Designing a minibinder against a Bacillus DUF4352 domain-containing protein

How does a small protein hold on to a site made of exposed strand and loops? The strand presents backbone groups that can hydrogen-bond to a partner or simply to water, and around them sits a mixture of aromatic, aliphatic and charged side chains. That is the problem posed by our target, a DUF4352 domain-containing protein from Bacillus.

Here is the target sequence: MYSSKLSNKDNQRFLILHKRYREDFSPYLLSFFMRKKANIGDELRVRDVIFKVNEVSTTTEINDGQFISYKPNNDGAIFYLVNITIRNAGQESITTDTSFFELHKDKIKYSPSRIITADSGFFYYEGINPGLSQTGSVTFEVPQNESGFVLQVQTGMFGTEKGEINLQ

And here is our starting minibinder, 83 residues long: DPYVEDLSIREILAELRASPSPDAQAAARALERALRRRLRALGVHSDDFDVVVESAQKIRNPDGTTEIVVRLRDGTTQVLTFQ

This is the structural model for those sequences.
Amino acid sequence: MYSSKLSNKDNQRFLILHKRYREDFSPYLLSFFMRKKANIGDELRVRDVIFKVNEVSTTTEINDGQFISYKPNNDGAIFYLVNITIRNAGQESITTDTSFFELHKDKIKYSPSRIITADSGFFYYEGINPGLSQTGSVTFEVPQNESGFVLQVQTGMFGTEKGEINLQ
Amino acid sequence: DPYVEDLSIREILAELRASPSPDAQAAARALERALRRRLRALGVHSDDFDVVVESAQKIRNPDGTTEIVVRLRDGTTQVLTFQ
Repeated sequence: MYSSKLSNKDNQRFLILHKRYREDFSPYLLSFFMRKKANIGDELRVRDVIFKVNEVSTTTEINDGQFISYKPNNDGAIFYLVNITIRNAGQESITTDTSFFELHKDKIKYSPSRIITADSGFFYYEGINPGLSQTGSVTFEVPQNESGFVLQVQTGMFGTEKGEINLQ
Repeated sequence: DPYVEDLSIREILAELRASPSPDAQAAARALERALRRRLRALGVHSDDFDVVVESAQKIRNPDGTTEIVVRLRDGTTQVLTFQ
């Protein structure tokens, strides 16, 4: 039986088949509708990728060397930085992309700004070979007085498995 | 008092490269590198900067500083400042 609380983003709609009474509910079916959860500092595995948020911060501008700064385009916006480590625990190279990260506040979703600086402090969206990792800040432009974000992480392929990291 | 001039990104780079100021020339190289990073993220391997730049302005302030404001098509704004 489908529940009105199921959504399209929960991997093919969880059709609720009498959960309160059916002890034959498959563990695989139940895991389809449950998201893995973590906090800052925890390792969180999603498929063959391990995510760890190291810290969060905000800033009104991002400097890229001596001459360039980046500023939010919208009045009342600020940059929200999520410093994250991604490790490839799989057997093949992965190509990272901004679709790996989505910042959530209730029903509002923010995609990363593609800010990549010359120094090593910002996440760059390149391949990661097996056993290796990349650490850097992922940038989001958000309203400056907003808080209580959750970072949703995924690997982009077969978007059936996602993780959530509480950033409070 | 500030003098604002709308220019293409190619005109801006040409002016900066032609400047006798070492800071202007260094700013040009920094801007090119930053724009190339964005092009490579889109899989573009040429220096067709108009693919990523929406508009640009040169601002000359009365105090002698120059600002270059580059609006990128992804909604991000770069500001370059130098003497």

Every structure and every change in binding we discuss is computed, not measured in the lab.

In the starting model, the binder's fourth strand runs along the target, its T77, V79 and T81 pairing backbone to backbone with target K71, S69 and F67. On the binder's second helix, D23, A26 and A27 gather around target F67, while R37 forms a salt bridge with target D64. We compare each candidate with the parent sequence, meaning the best design so far.

We begin with T77→I on the fourth strand, an edit predicted to be affinity-enhancing. The threonine hydrogen-bonds to target K71 and N73, whereas isoleucine simply rests against N73. Those bonds drop out of this model, as does one from the backbone of binder G75 to N73. Isoleucine keeps the branched shape that suits a strand, and its extra nonpolar surface may outweigh the losses. We carry I77 forward.

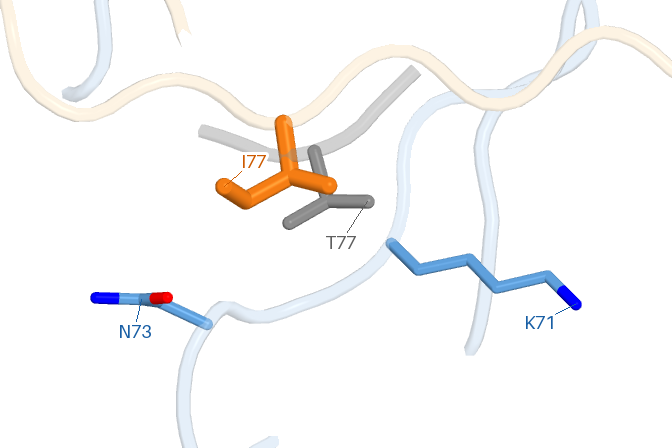
T77→I beside target K71 and N73, with the old side chain in gray, the new one in orange and target residues in blue. Throughout, dashed lines are the polar contacts of just the one model drawn; a bond that most other predictions lack is treated as absent in the text.

Under R71→K, on the third strand, the binder's predicted affinity hardly moves. Arginine hydrogen-bonds to target N73, while the shorter lysine keeps the charge but finds no lasting partner. That bond appears dispensable, and the parent sequence stands.

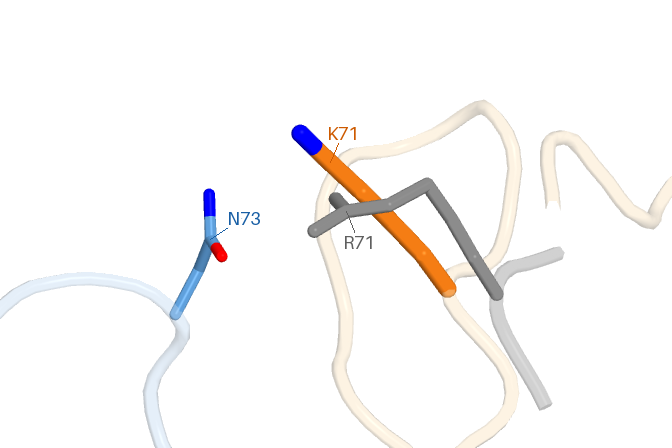
R71→K beside target N73.

Swapping in A30→W on the second helix is expected to leave us with a weaker binder. Alanine only grazes target F67 and I68. Tryptophan presses against both, reaches target D64 and A118, and hydrogen-bonds to the D64 backbone. Elsewhere, binder R38 and A41 gain contacts, but binder D23 loses target F67 and binder R71 loses target N73. Making room for the ring may shift the whole interface, so we keep alanine.

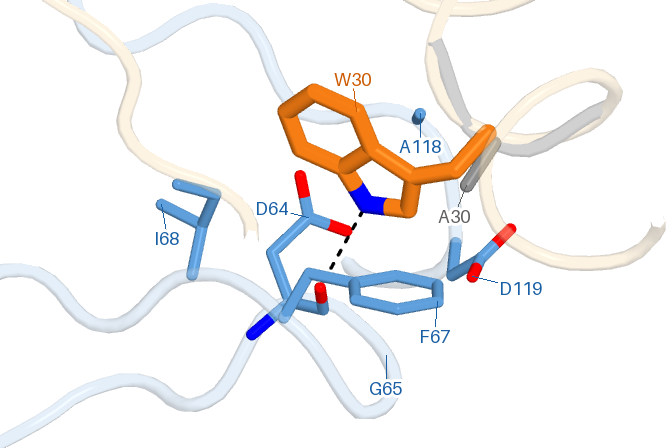
A30→W among target D64, F67, I68 and A118, with the old binder laid onto the new pose.

Against the target, the A34→I candidate is predicted to perform far worse than the parent sequence. This alanine, one turn further along the helix, lies just within reach of target D64, I68 and Y70. With isoleucine, the model cannot place the binder reliably. Crowding is a plausible cause, as is a branched residue less suited to a helix, but we have no new contacts to decide between them.

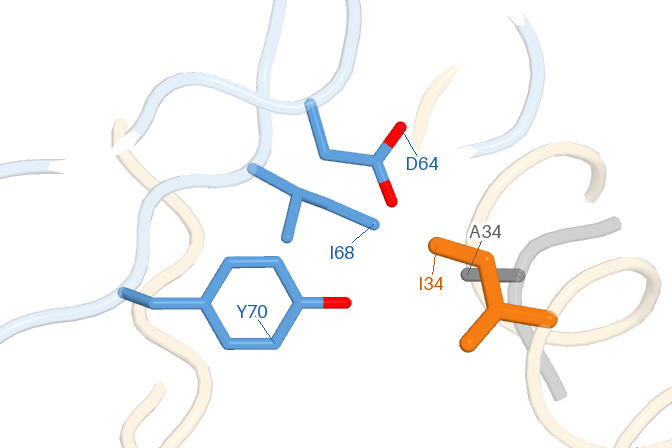
A34→I near target D64, I68 and Y70.

For G75→D, on the fourth strand, the prediction is affinity-neutral. Both residues only brush target N73, although neighboring binder D74 now meets target R114. There seems to be room for a charged side chain here but no clear reward, and glycine stays.

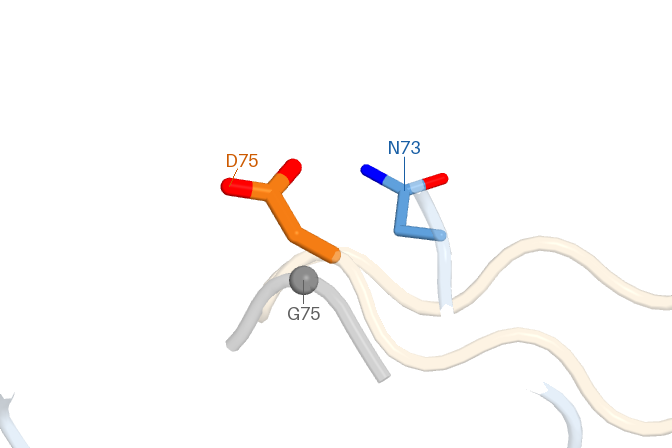
G75→D next to target N73.

Under A26→R, back on the second helix, the modelled affinity stays about level. Arginine lies against target F67 just as alanine does, perhaps using the nonpolar stem of its side chain. We leave the parent sequence alone.

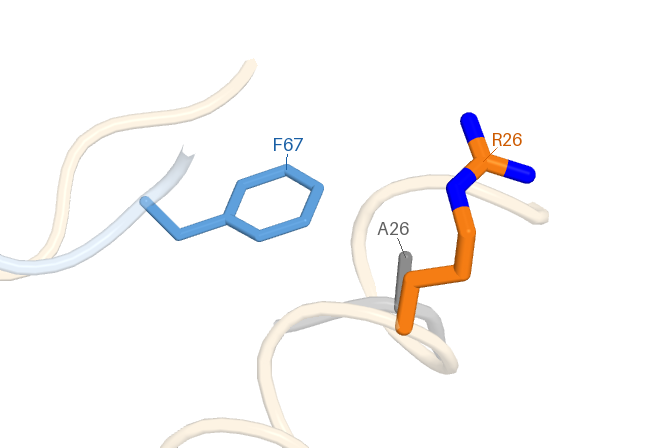
A26→R alongside target F67.

Swapping in I77→W is predicted to make the binder weaker. Tryptophan keeps the contact with target N73 and adds a hydrogen bond to it, so the contacts alone don't explain the decline. Notice that threonine and tryptophan both bond to N73, and both trail isoleucine. A compact nonpolar shape may matter more at this strand position, and I77 remains.

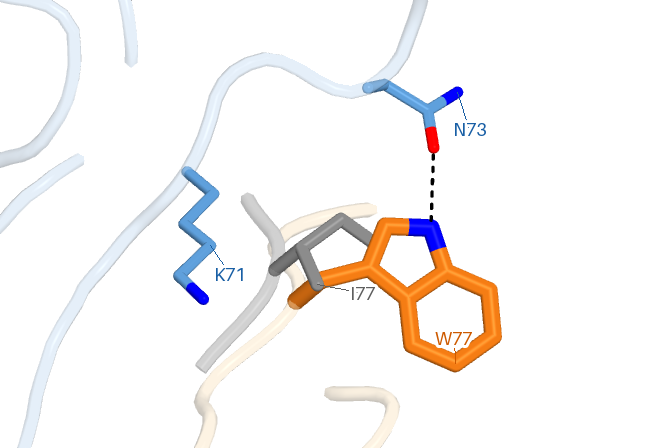
I77→W with target K71 and N73.

The T81→V candidate performs, by calculation, on par with the parent sequence. The backbone hydrogen bond to target F67 survives the exchange of a hydroxyl for a methyl, and binder L80 picks up contact with F67. Either branched residue apparently supports the strand pairing, and we stay with threonine.

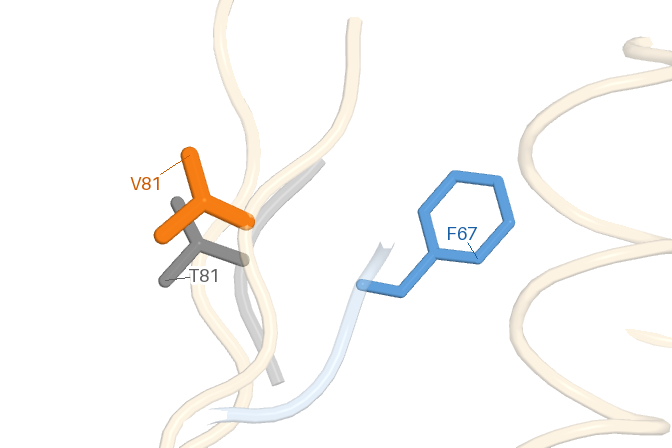
T81→V next to target F67.

A27→Q, on the second helix, comes out as strongly affinity-reducing in the prediction. Glutamine still touches target F67, as alanine does, but binder D23 and F82 lose their hold on that residue, and binder T81 loses its backbone bond to it. The longer side chain probably pushes F67 away from its other partners, and we drop the edit.

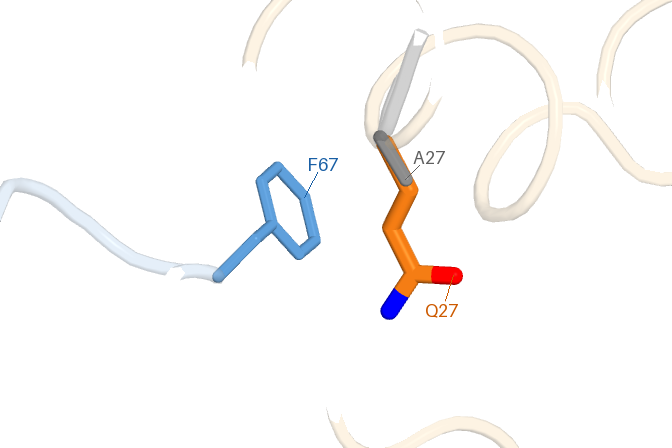
A27→Q beside target F67.

Under D23→G, the computed affinity falls steeply. In the parent sequence, this helical aspartate leans on target F67; with glycine, no dependable bound arrangement emerges. The missing contact could matter, but glycine also makes a backbone more flexible and may loosen this stretch of helix. We keep aspartate.

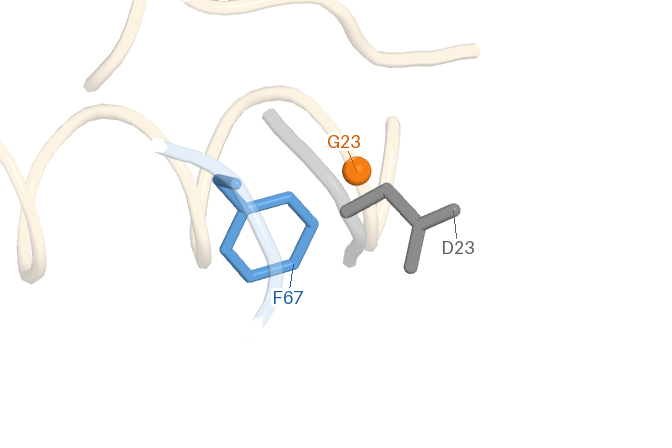
D23→G near target F67, with the candidate laid onto the earlier design's pose.

Swapping in R38→N, further along that helix, is expected to give an about equally good binder. Asparagine preserves arginine's hydrogen bond to the backbone of target R114. Around it, binder R37 gains a bond to the backbone of target I116, binder A41 meets target R114 and I116, and binder D23 slips off target F67. These changes may roughly cancel, and R38 stays.

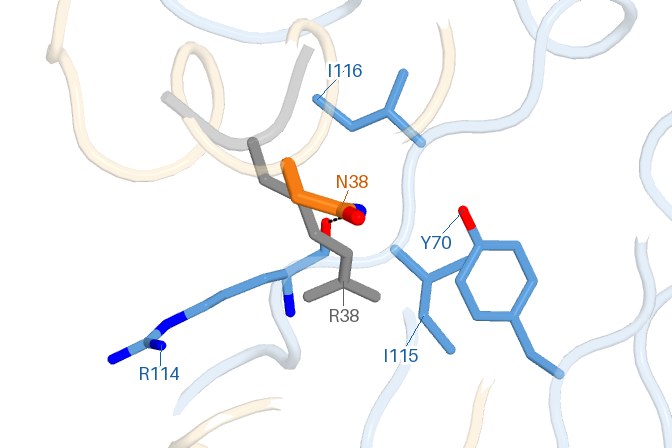
R38→N with target Y70, R114, I115 and I116, the old binder laid onto the new pose.

Against the target, the A27→E candidate fares much worse in the prediction than the parent sequence. Alanine sits against target F67, but with glutamate the binder's placement is too uncertain to read contacts from. Since neutral glutamine also does badly, size is a likely culprit, and a negative charge beside an aromatic ring may add to the cost.

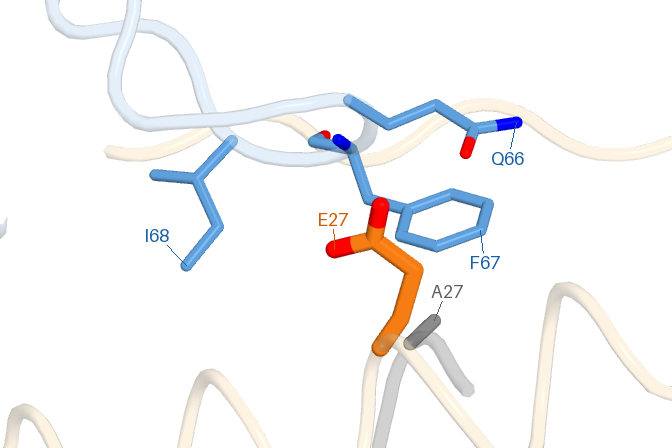
A27→E near target Q66, F67 and I68, with the candidate laid onto the earlier design's pose.

For L80→V, on the fourth strand, the computed verdict is affinity-enhancing. Leucine rests on target I68, whereas valine only skims I68 and F67. Meanwhile binder A30 comes into contact with I68. The shorter side chain may let the helix settle closer, and valine is also well suited to a strand. V80 joins I77 in the parent sequence.

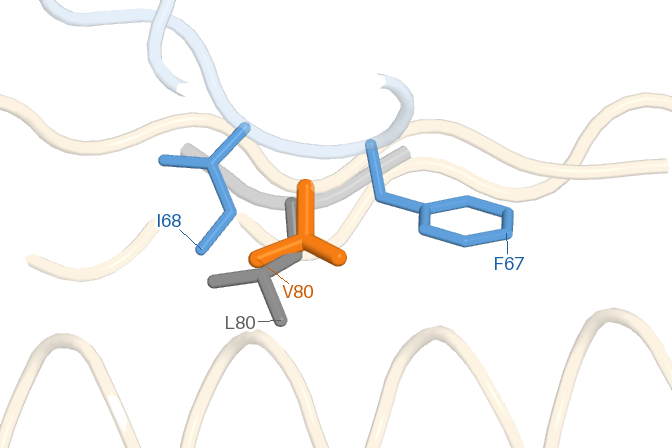
L80→V beside target F67 and I68.

Under R37→Q, the predicted affinity is essentially unchanged. This helical arginine makes the salt bridge to target D64 and lies along target I116, T117 and A118. Glutamine gives up the bridge and only lightly meets that loop and target F122. The contacts don't explain so small an effect, though exposed salt bridges often contribute little in water. We retain arginine.

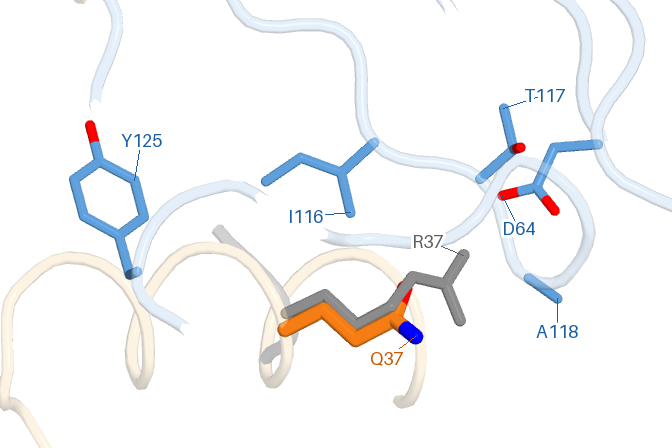
R37→Q among target D64, I116, T117, A118 and Y125.

Swapping in D23→R is predicted to leave the binder about as good as before. In the current parent sequence, aspartate has only glancing contact with target F67, and arginine is similarly peripheral to target Q66 and F67. Binder D74 gains target R114, while binder A30 loses target I68. We keep D23, but tolerance of a reversed charge suggests that glycine's problem lies more in the backbone.

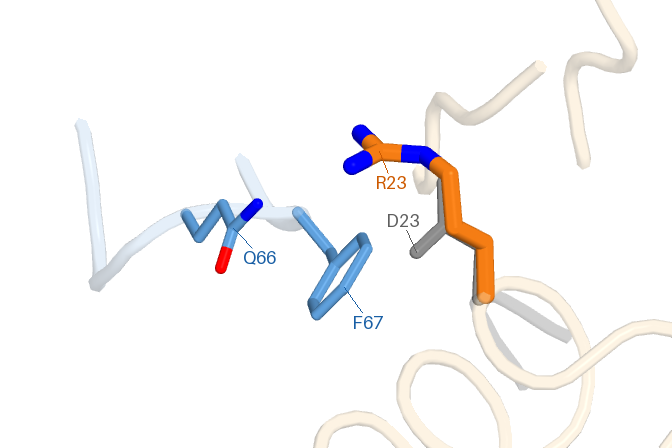
D23→R near target Q66 and F67.

The A27→G candidate performs worse in the model than the parent sequence. Without alanine's methyl group, the position scarcely reaches target F67, and a new contact from binder V80 to that residue evidently doesn't compensate. Lost packing and a more flexible helix could both contribute.

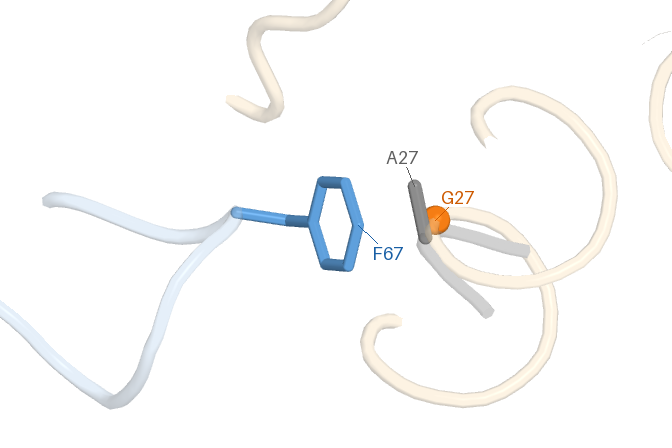
A27→G next to target F67.

A27→K is computed to be affinity-reducing. Lysine maintains alanine's contact with target F67, but the backbone bond from binder T81 to F67 disappears, along with the contact from binder F82. Binder L31 also replaces A30 against target I68. As with glutamine, a long side chain seems to disturb the end of the paired strand. Alanine stays.

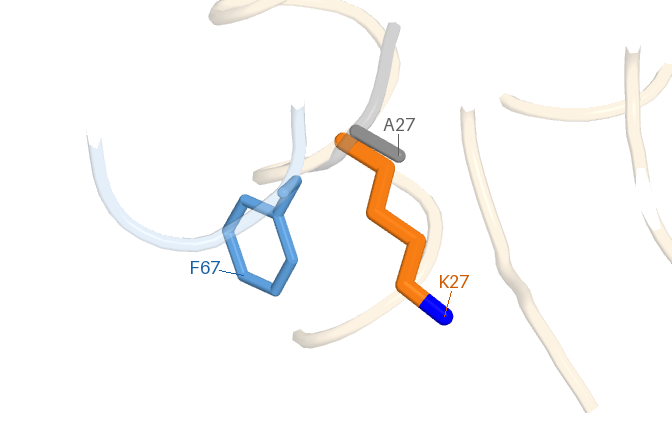
A27→K alongside target F67.

Under Q78→M, on the fourth strand, the predicted affinity moves upward. Glutamine lies against target I68 and Y70 and hydrogen-bonds to Y70. Methionine gives up the bond and keeps both packing contacts. Its flexible, nonpolar side chain is probably a better match for this aliphatic and aromatic patch, and we carry it forward.

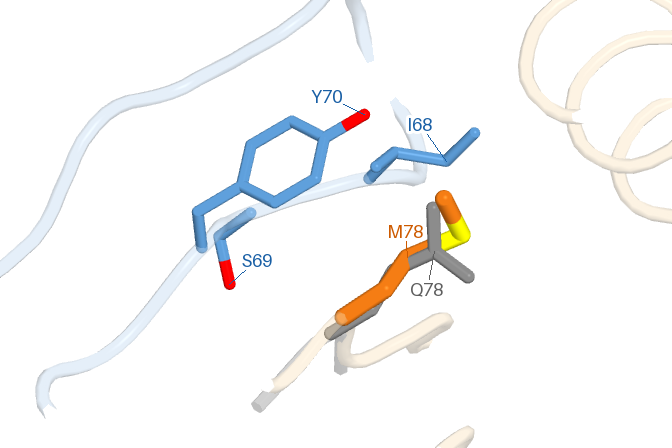
Q78→M with target I68, S69 and Y70.

Our best design therefore combines T77→I, L80→V and Q78→M, and is predicted to bind far better than the starting sequence. Its interface is modelled with confidence, and it shows the backbone bond between binder position 77 and target K71 that we saw at the outset.

Here is its sequence: DPYVEDLSIREILAELRASPSPDAQAAARALERALRRRLRALGVHSDDFDVVVESAQKIRNPDGTTEIVVRLRDGTIMVVTFQ

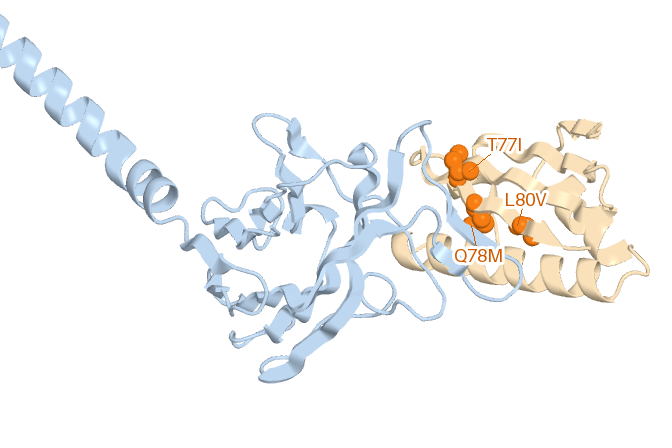
The whole final complex, with the target in pale blue, the binder in pale orange and side chains that differ from the start as orange spheres.

So what does this target want from a binder? The predictions favor a strand whose positions 77, 79 and 81 pair with the backbone of target K71, S69 and F67. Along it, they favor nonpolar side chains of moderate size: isoleucine at 77 against target N73, methionine at 78 against target I68 and Y70, and valine at 80, with either threonine or valine at 81. They also favor enclosing target F67 between binder F82 and helix positions 26, 27 and 30. Position 27 is especially selective, with alanine beating both glycine and every longer residue tried.

Individual charges appear less important, since binder positions 23, 37 and 38 each tolerate a change of charge and position 26 accepts arginine. What the predictions tell us to avoid in the binder is tryptophan at 30 or 77, isoleucine at 34, glycine at 23 or 27, and long side chains at 27. Where the helix comes closest to the target, they favor keeping its alanines.